Ranking minibinder variants against an IrrE N-terminal-like domain-containing protein

The target was the IrrE N-terminal-like domain-containing protein from Actinomycetaceae.

Target sequence: MTENDLIQELAGMGVHVVYLPYRLAGAYWHDEGLIVIDSRQTRAGQLAALAHETIHARRGDSGPQPSHVEDLVDELAAKLLISPIEYALAERVYGSRPAALAAELGVTQRMVEAWRRGTERGWGMRAGPSPPVGDPADGPRGRGVR

Starting binder sequence: STEEKKKSYINRLLNAKSPEEVKRITLEAAKDLGKLVYKILKETLIEIQKRFEEGKNKFTDEMIEALIEGLEEVSDPEFWAEFGKLQ

Co-folded model of the target and the binder:
Amino acid sequence: MTENDLIQELAGMGVHVVYLPYRLAGAYWHDEGLIVIDSRQTRAGQLAALAHETIHARRGDSGPQPSHVEDLVDELAAKLLISPIEYALAERVYGSRPAALAAELGVTQRMVEAWRRGTERGWGMRAGPSPPVGDPADGPRGRGVR
Amino acid sequence: STEEKKKSYINRLLNAKSPEEVKRITLEAAKDLGKLVYKILKETLIEIQKRFEEGKNKFTDEMIEALIEGLEEVSDPEFWAEFGKLQ
Repeated sequence: MTENDLIQELAGMGVHVVYLPYRLAGAYWHDEGLIVIDSRQTRAGQLAALAHETIHARRGDSGPQPSHVEDLVDELAAKLLISPIEYALAERVYGSRPAALAAELGVTQRMVEAWRRGTERGWGMRAGPSPPVGDPADGPRGRGVR
Repeated sequence: STEEKKKSYINRLLNAKSPEEVKRITLEAAKDLGKLVYKILKETLIEIQKRFEEGKNKFTDEMIEALIEGLEEVSDPEFWAEFGKLQ
């Protein structure tokens, strides 16, 4: 999916996206319907953060999430950004090094690594209700990739 | 009216000249209008993004960071618990 596809989907959900200087790569405020993406990172980094926050918006997450949820969100974001066919072609030509694949695919190395984990797990997060989305008192209100 | 106050706070934030002024106005809005400050900060950030796209942005990175820190703070339930004790 492209950046514009994600922004259109988010607008349809009442979620506005802004690109501004920020200490995190991105964050999603559920009740406000806002995503902030750090404008001072690379285009690949902005795309990874946007995909990550789009998954939080799809899930309806509010506030900080446990690490296992954040890992799942990364894997699902990678699935949005990386075609299995393009991945297989890039890997055949350039080998398995995540940095080389990230460069060829136009994504971050973190997204390549998350894609591999999601593929190994079979993208299987369709069972049961979502984990509780409590807001720990000790952190920022939005959640993003660093 | 409440709507007039909200618009006034947005205008004051948009005309702020320092990160410290942004923080003062944010706290004033939180004290005056409670959780409506969320909407004030969101609308201010949206307008700043628009002005940036139009080549009209006058905010420094530090002032934008202060706005987003304000949004982070008012999203914290502990802020409102402590804030109530200070009123």

All structures and binding effects here came from computer predictions, not from bench measurements.

1. The first candidate put S75E+D76F into the starting design. Binder S75, in helix 4, hydrogen-bonded to target W29, while D76 in the following loop had no lasting target contact. Following these mutations, the predicted complex was less stable, so the starting design remained the current lead. Neither new residue engaged the target. Losing the serine's hydrogen bond was a plausible cost, though the phenylalanine could also have contributed.

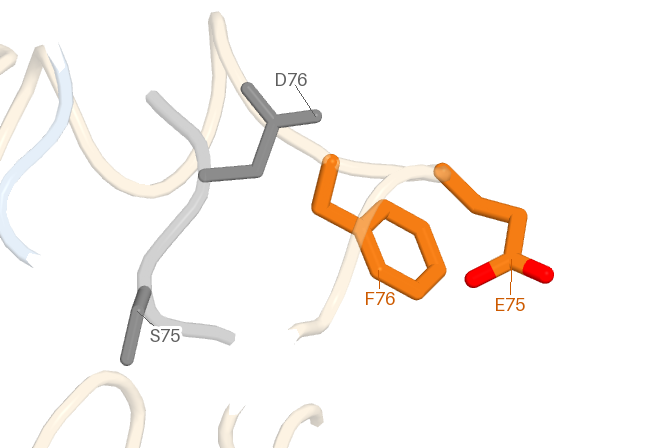
S75E+D76F with the old binder overlaid on the new pose, old side chains gray and new ones orange; target residues, blue in close-ups, are too distant to appear. The close-ups each come from a single predicted structure, whose polar contacts are dashed; the text follows the consensus of the predictions, so the two can differ.

2. L45V+D61W changed a helix 3 leucine that rested against target L20, and a helix 4 aspartate that touched target P21 and formed a salt bridge with R40. Put simply, the binder was predicted to stick far less tightly. V45 met target V18 instead, and W61 lay against target P21, Y22 and R40. Binder I64 also lost target L20, and binder E65 lost its bridge to R40, suggesting that the pair disturbed both hydrophobic packing and charge pairing.

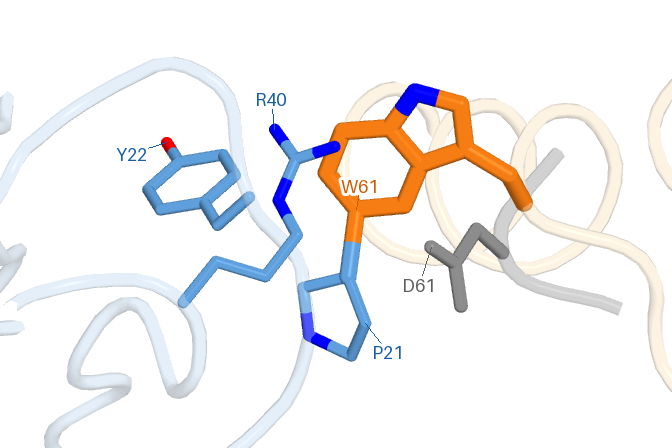
D61W with target P21, Y22 and R40.

3. I68P replaced a helix 4 isoleucine that leaned on target Y22. In simulations, this variant bound far less favorably than the current lead. P68 still touched Y22, but the hydrogen bond from binder S75 to target W29 disappeared. Proline cannot donate a backbone hydrogen bond, so it probably distorted the helix that positioned these side chains.

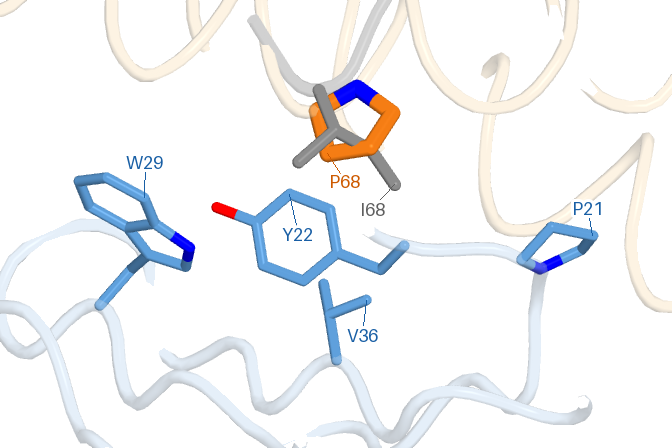
I68P with target P21, Y22, W29 and V36.

4. P19V changed a binder proline in helix 2 that had no consistent contact with the target. Following the mutation, the modelled complex was more stable, and this candidate became the current lead. V19 made no regular target contact either, so the contacts did not explain the gain. An effect on the binder's own fold was one possibility.

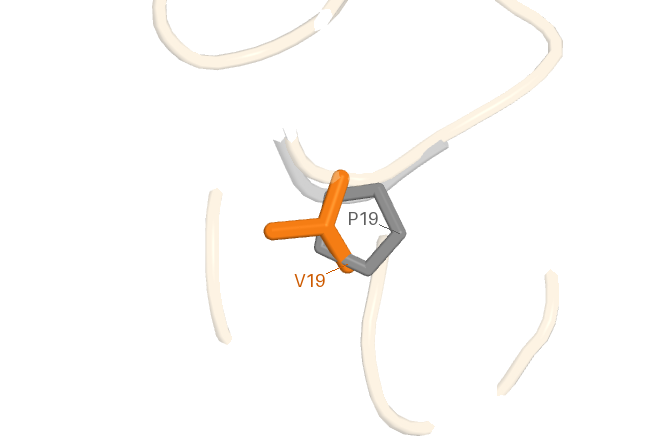
P19V, with no target residue near enough to draw.

5. Q49S+E65Q was made on the P19V background. Binder Q49 in helix 3 touched target V18 and hydrogen-bonded to the Y19 backbone, while E65 in helix 4 paired with target R40. The binder was predicted to stick about as before, and the pair was not kept. S49 contacted target V18 and L20, Q65 only grazed the target, and binder F52 reached target P21. The added packing may have offset the lost polar interactions.

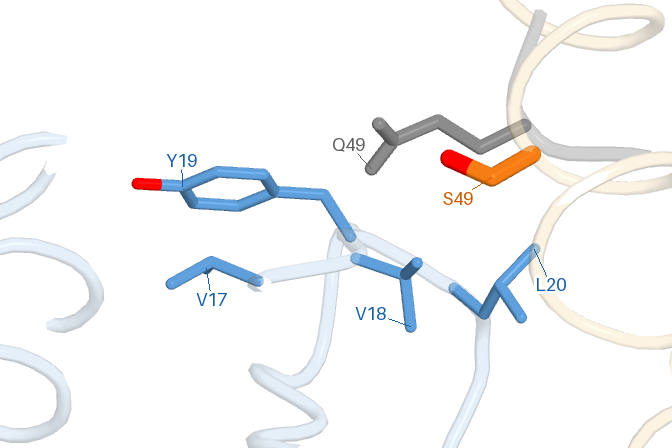
Q49S with target V17, V18, Y19 and L20.

6. L71D replaced a helix 4 leucine that sat against target W29. In the modelled complex, this variant bound less favorably than the current lead. D71 held no contact, and the binder shifted. Binder L45, F52 and E65 picked up target W29, P21 and R23, respectively, while binder D61 left P21, E65 lost its R40 bridge and E72 lost its hydrogen bond to target Y22. A short, charged side chain was probably a poor partner for the tryptophan ring.

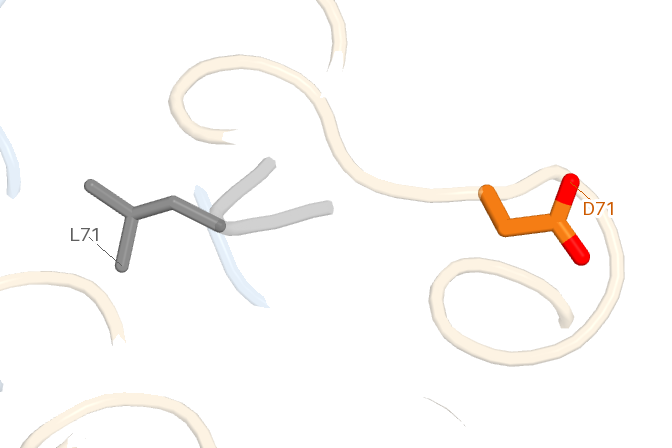
L71D with the old binder overlaid on the new pose and no target residue within drawing range.

7. E72F changed a helix 4 glutamate that lay against target Y22, hydrogen-bonded to it and formed a salt bridge with target R23. Following E72F, the computed complex was less stable. F72 contacted target Y22, L24 and W29, and binder E65 and E69 both reached Y22, the latter with a hydrogen bond. These additions apparently did not repay the loss of the glutamate's polar interactions.

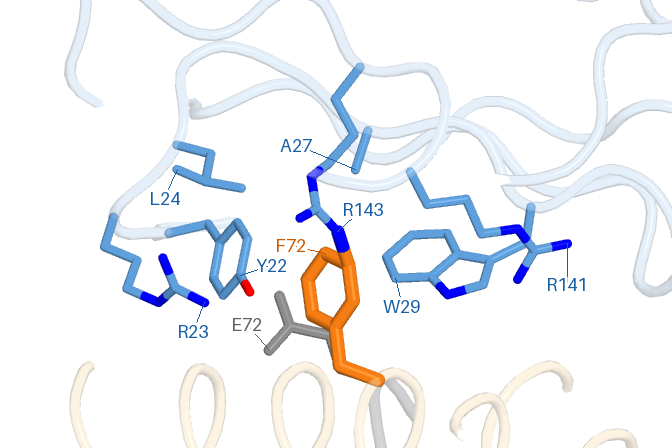
E72F with target residues including Y22, R23, L24 and W29.

8. F52R+A81K altered positions in binder helices 3 and 5, neither of which had a persistent target contact. Put simply, the pair made the binder stick more tightly in the prediction, and it joined P19V in the current lead. R52 rested against target P21, while K81 stayed out of the interface. Arginine's long hydrocarbon stem may have suited the proline ring, but neither mutation was tested alone, so the credit could not be assigned.

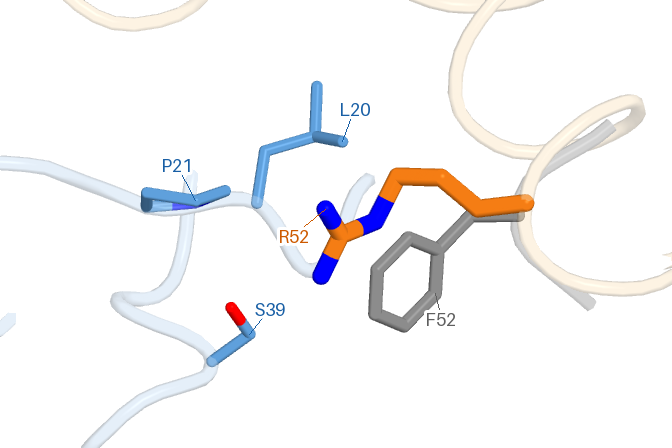
F52R with target L20, P21 and S39.

9. I64F replaced the helix 4 isoleucine that nestled against target L20 and P21, where a strand runs into a loop. In simulations, the variant bound far less favorably than the current lead. It could not be placed reliably on the target, leaving no new contacts to interpret. A rigid aromatic ring may have been too bulky for this spot.

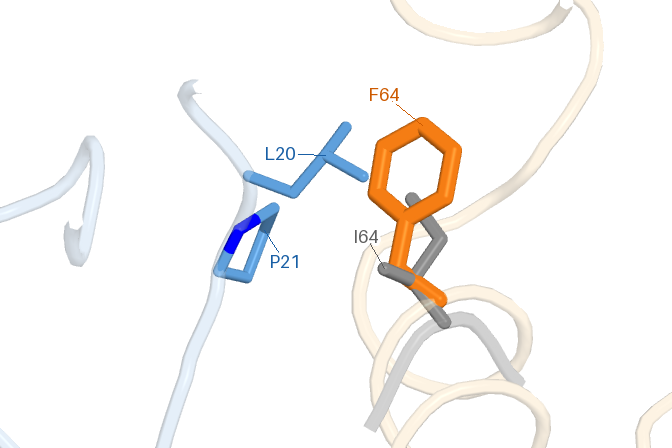
I64F with target L20 and P21.

10. I64N+L71Y changed that same isoleucine beside target L20 and P21, along with the leucine against target W29. Following these mutations, the predicted complex was much less stable. N64 kept P21 but lost L20. Y71 touched target W29, E32 and L34, binder E72 gained W29, and binder K42 lost L34. A polar amide at a hydrophobic site was a likely problem, although crowding by the tyrosine could not be excluded.

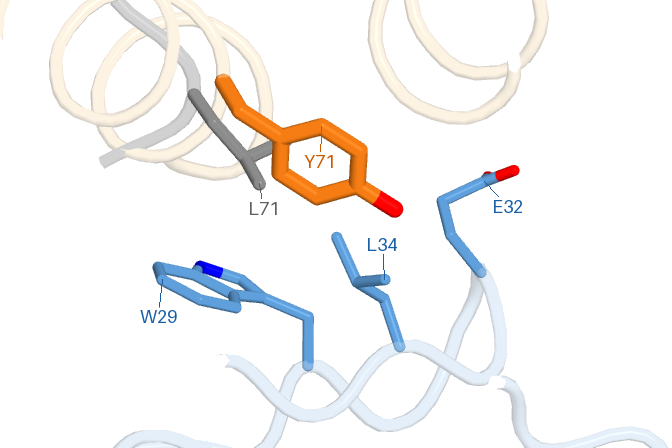
L71Y with target W29, E32 and L34.

11. Y38K+I64L replaced a helix 3 tyrosine lying against target E32 and the isoleucine touching target L20 and P21. The binder was expected to stick about as tightly as before, and the current lead stayed. K38 added a salt bridge to E32, while L64 retained only P21. Binder R52 took up L20, and binder E72 replaced I68 against target W29. Leucine plausibly preserved the size and greasiness needed at position 64, though the new bridge might have masked a cost.

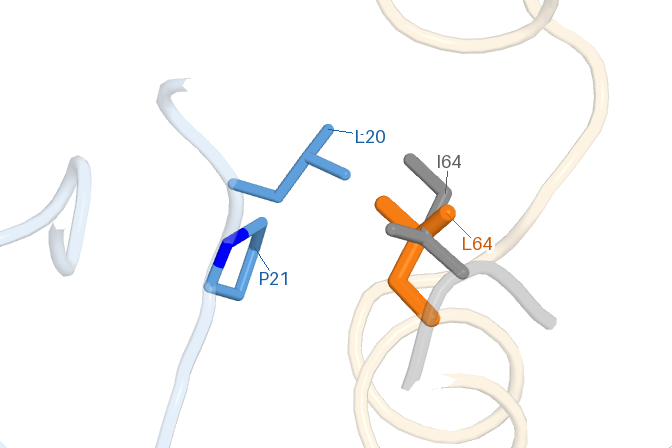
I64L with target L20 and P21.

12. I46Q+E65D changed a helix 3 isoleucine against target H16 and the glutamate that, in the current lead, touched target P21 and paired with R40. In simulations, this variant bound far less favorably. Q46 merely brushed target H16 and V18, and D65 skimmed target Y22 and R23. New hydrogen bonds from binder K42 to target H16 and binder S75 to target E32 did not compensate. Candidate 5 had tolerated losing the same salt bridge, so lost packing at 46 or the shorter side chain at 65 seemed likelier causes.

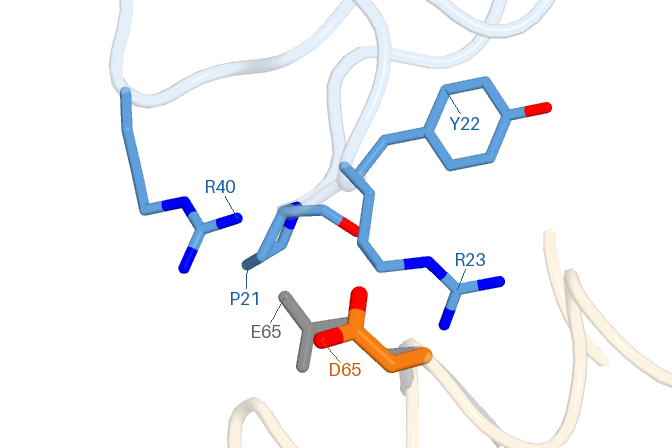
E65D with target P21, Y22, R23 and R40.

13. D61L+I68K replaced the aspartate that engaged target P21 and R40 and the isoleucine that by then touched both target Y22 and W29. Following the pair, the modelled complex was far less stable. No trustworthy binding arrangement emerged. Removing an acid near an arginine and putting a charge against aromatic rings could each have hurt, but their effects were not separated.

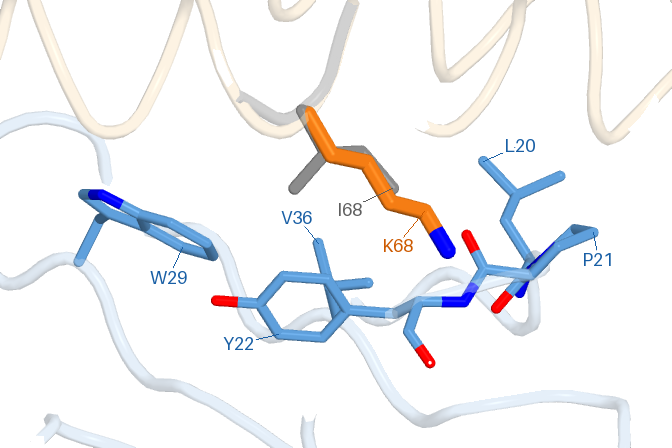
I68K overlaid on the earlier design's pose, with target L20, P21, Y22, W29 and V36.

14. R52K+E73K changed the arginine beside target P21 and a helix 4 glutamate with no regular target partner. Put simply, the predicted grip on the target was about the same, and neither mutation was carried forward. K52 leaned on target L20 instead, while binder D61 lost its bridge to target R40 and binder I68 lost target W29. Another long, basic side chain seemed an adequate substitute at 52, and that bridge appeared dispensable here.

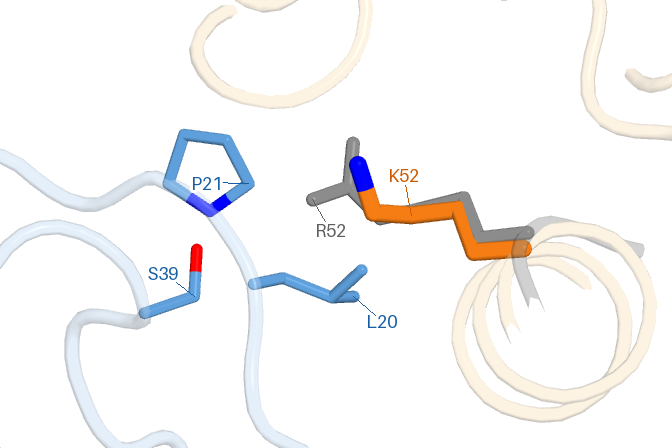
R52K with target L20, P21 and S39.

15. I64R swapped the isoleucine against target L20 and P21 for arginine. In the computed complex, the variant bound far less favorably than the current lead. R64 kept only L20. Binder I68 and E72 gained target L20 and W29, respectively, but binder L45 lost L20, and binder K42 lost both target L34 and its hydrogen bond to the target G33 backbone. Fitting a long, charged residue here probably disturbed the seating of helix 3 as well.

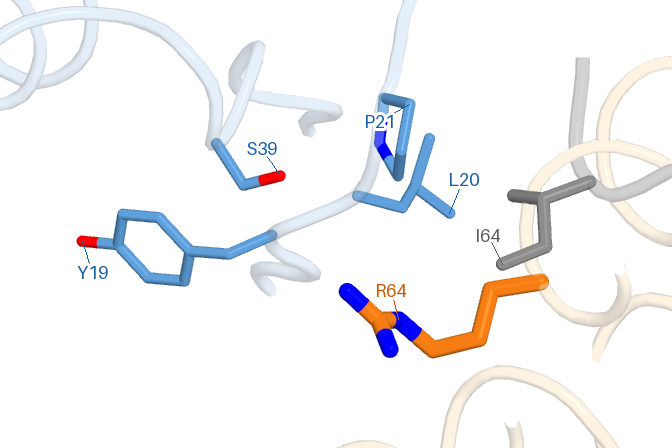
I64R with target Y19, L20, P21 and S39.

16. K35P+L71M changed a helix 3 lysine with no sustained target contact and the leucine against target W29. Following these mutations, the predicted complex was about equally stable, so the current lead was retained. P35 remained off the interface, while M71 touched target W29, E32 and L34, and binder K42 lost L34. Flexible, hydrophobic methionine apparently covered the tryptophan much as leucine had.

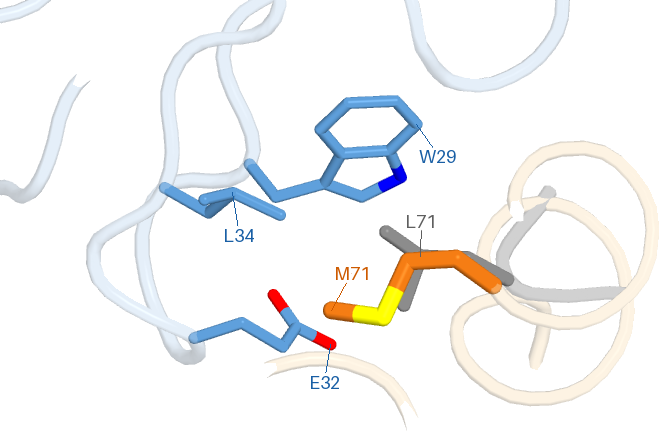
L71M with target W29, E32 and L34.

17. L45V+E72I replaced the leucine against target L20 and the glutamate bonded to target Y22 and R23. The pair was predicted to make the binder stick much less tightly. V45 still reached L20, and I72 contacted target Y22 and W29 without polar bonds. Binder E69 took over the R23 bridge, while binder E65 lost target P21. Losing the glutamate probably hurt, as in candidate 7, and the smaller valine may have added to the cost.

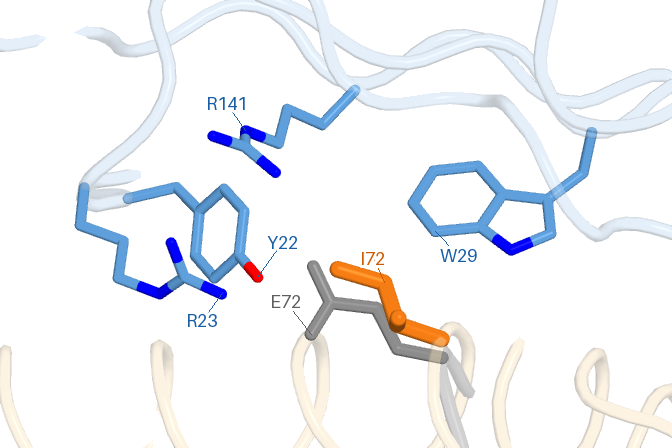
E72I with target Y22, R23, W29 and R141.

18. Q49L+I64T changed the glutamine that touched target V18 and L20 and hydrogen-bonded to the Y19 backbone, plus the isoleucine against target L20 and P21. In simulations, this variant bound far less favorably than the current lead. Its position on the target was too uncertain to assign contacts. Leucine's side chain cannot make that hydrogen bond, and threonine is smaller and more polar than isoleucine, so either could have been responsible.

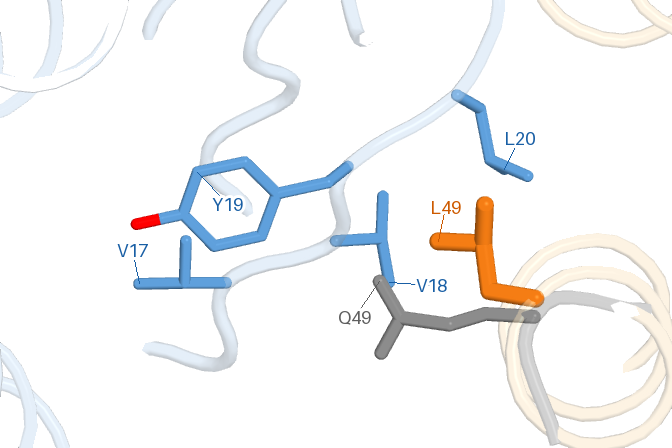
Q49L overlaid on the earlier design's pose, with target V17, V18, Y19 and L20.

The best design overall was candidate 8, carrying P19V+F52R+A81K. It ranked far above the starting design in predicted binding, and its interface was modelled with confidence.

Final binder sequence: STEEKKKSYINRLLNAKSVEEVKRITLEAAKDLGKLVYKILKETLIEIQKRREEGKNKFTDEMIEALIEGLEEVSDPEFWKEFGKLQ

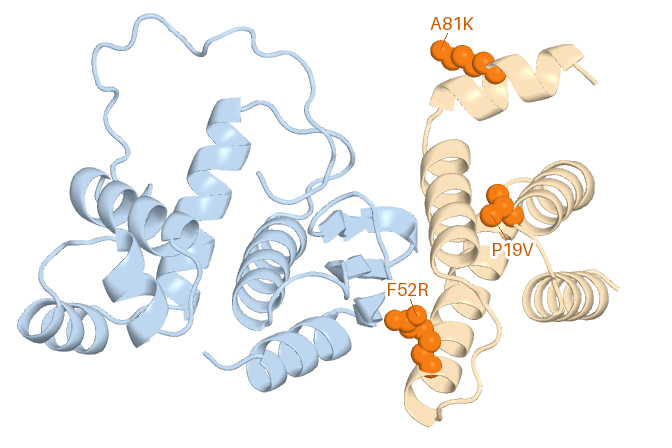
The whole final complex, with the target pale blue, the binder pale orange and the side chains that differ from the start as orange spheres.

Taken together, the predictions favored a binder whose helices 3 and 4 laid aliphatic side chains across the target's strands and adjoining loop: L45 on target L20, I46 on H16, I64 on L20 and P21, I68 on Y22 and W29, and L71 on W29. Position 64 appeared to need a medium-sized aliphatic residue, since only the candidate with leucine matched isoleucine there. At 71, methionine was tolerated as part of a pair.

Around that core, the favored design placed Y38 against target E32 and used polar side chains with specific target partners: K42 with the E32 and G33 backbone, Q49 with the Y19 backbone, D61 and E65 with R40, E72 with Y22 and R23, and S75 with W29. Glutamate at 72 had the clearest support, whereas either R40 bridge could be lost in an otherwise comparable candidate. Arginine or lysine suited binder position 52, and V19 and K81 were retained without a direct interface role.

The predictions argued against aromatic or charged residues at 64, proline at 68, aspartate at 71 and hydrophobic replacements at 72. Valine at 45, small polar residues at 64 and hydrophobic residues at 61 also looked unfavorable, although they were only tested alongside other mutations.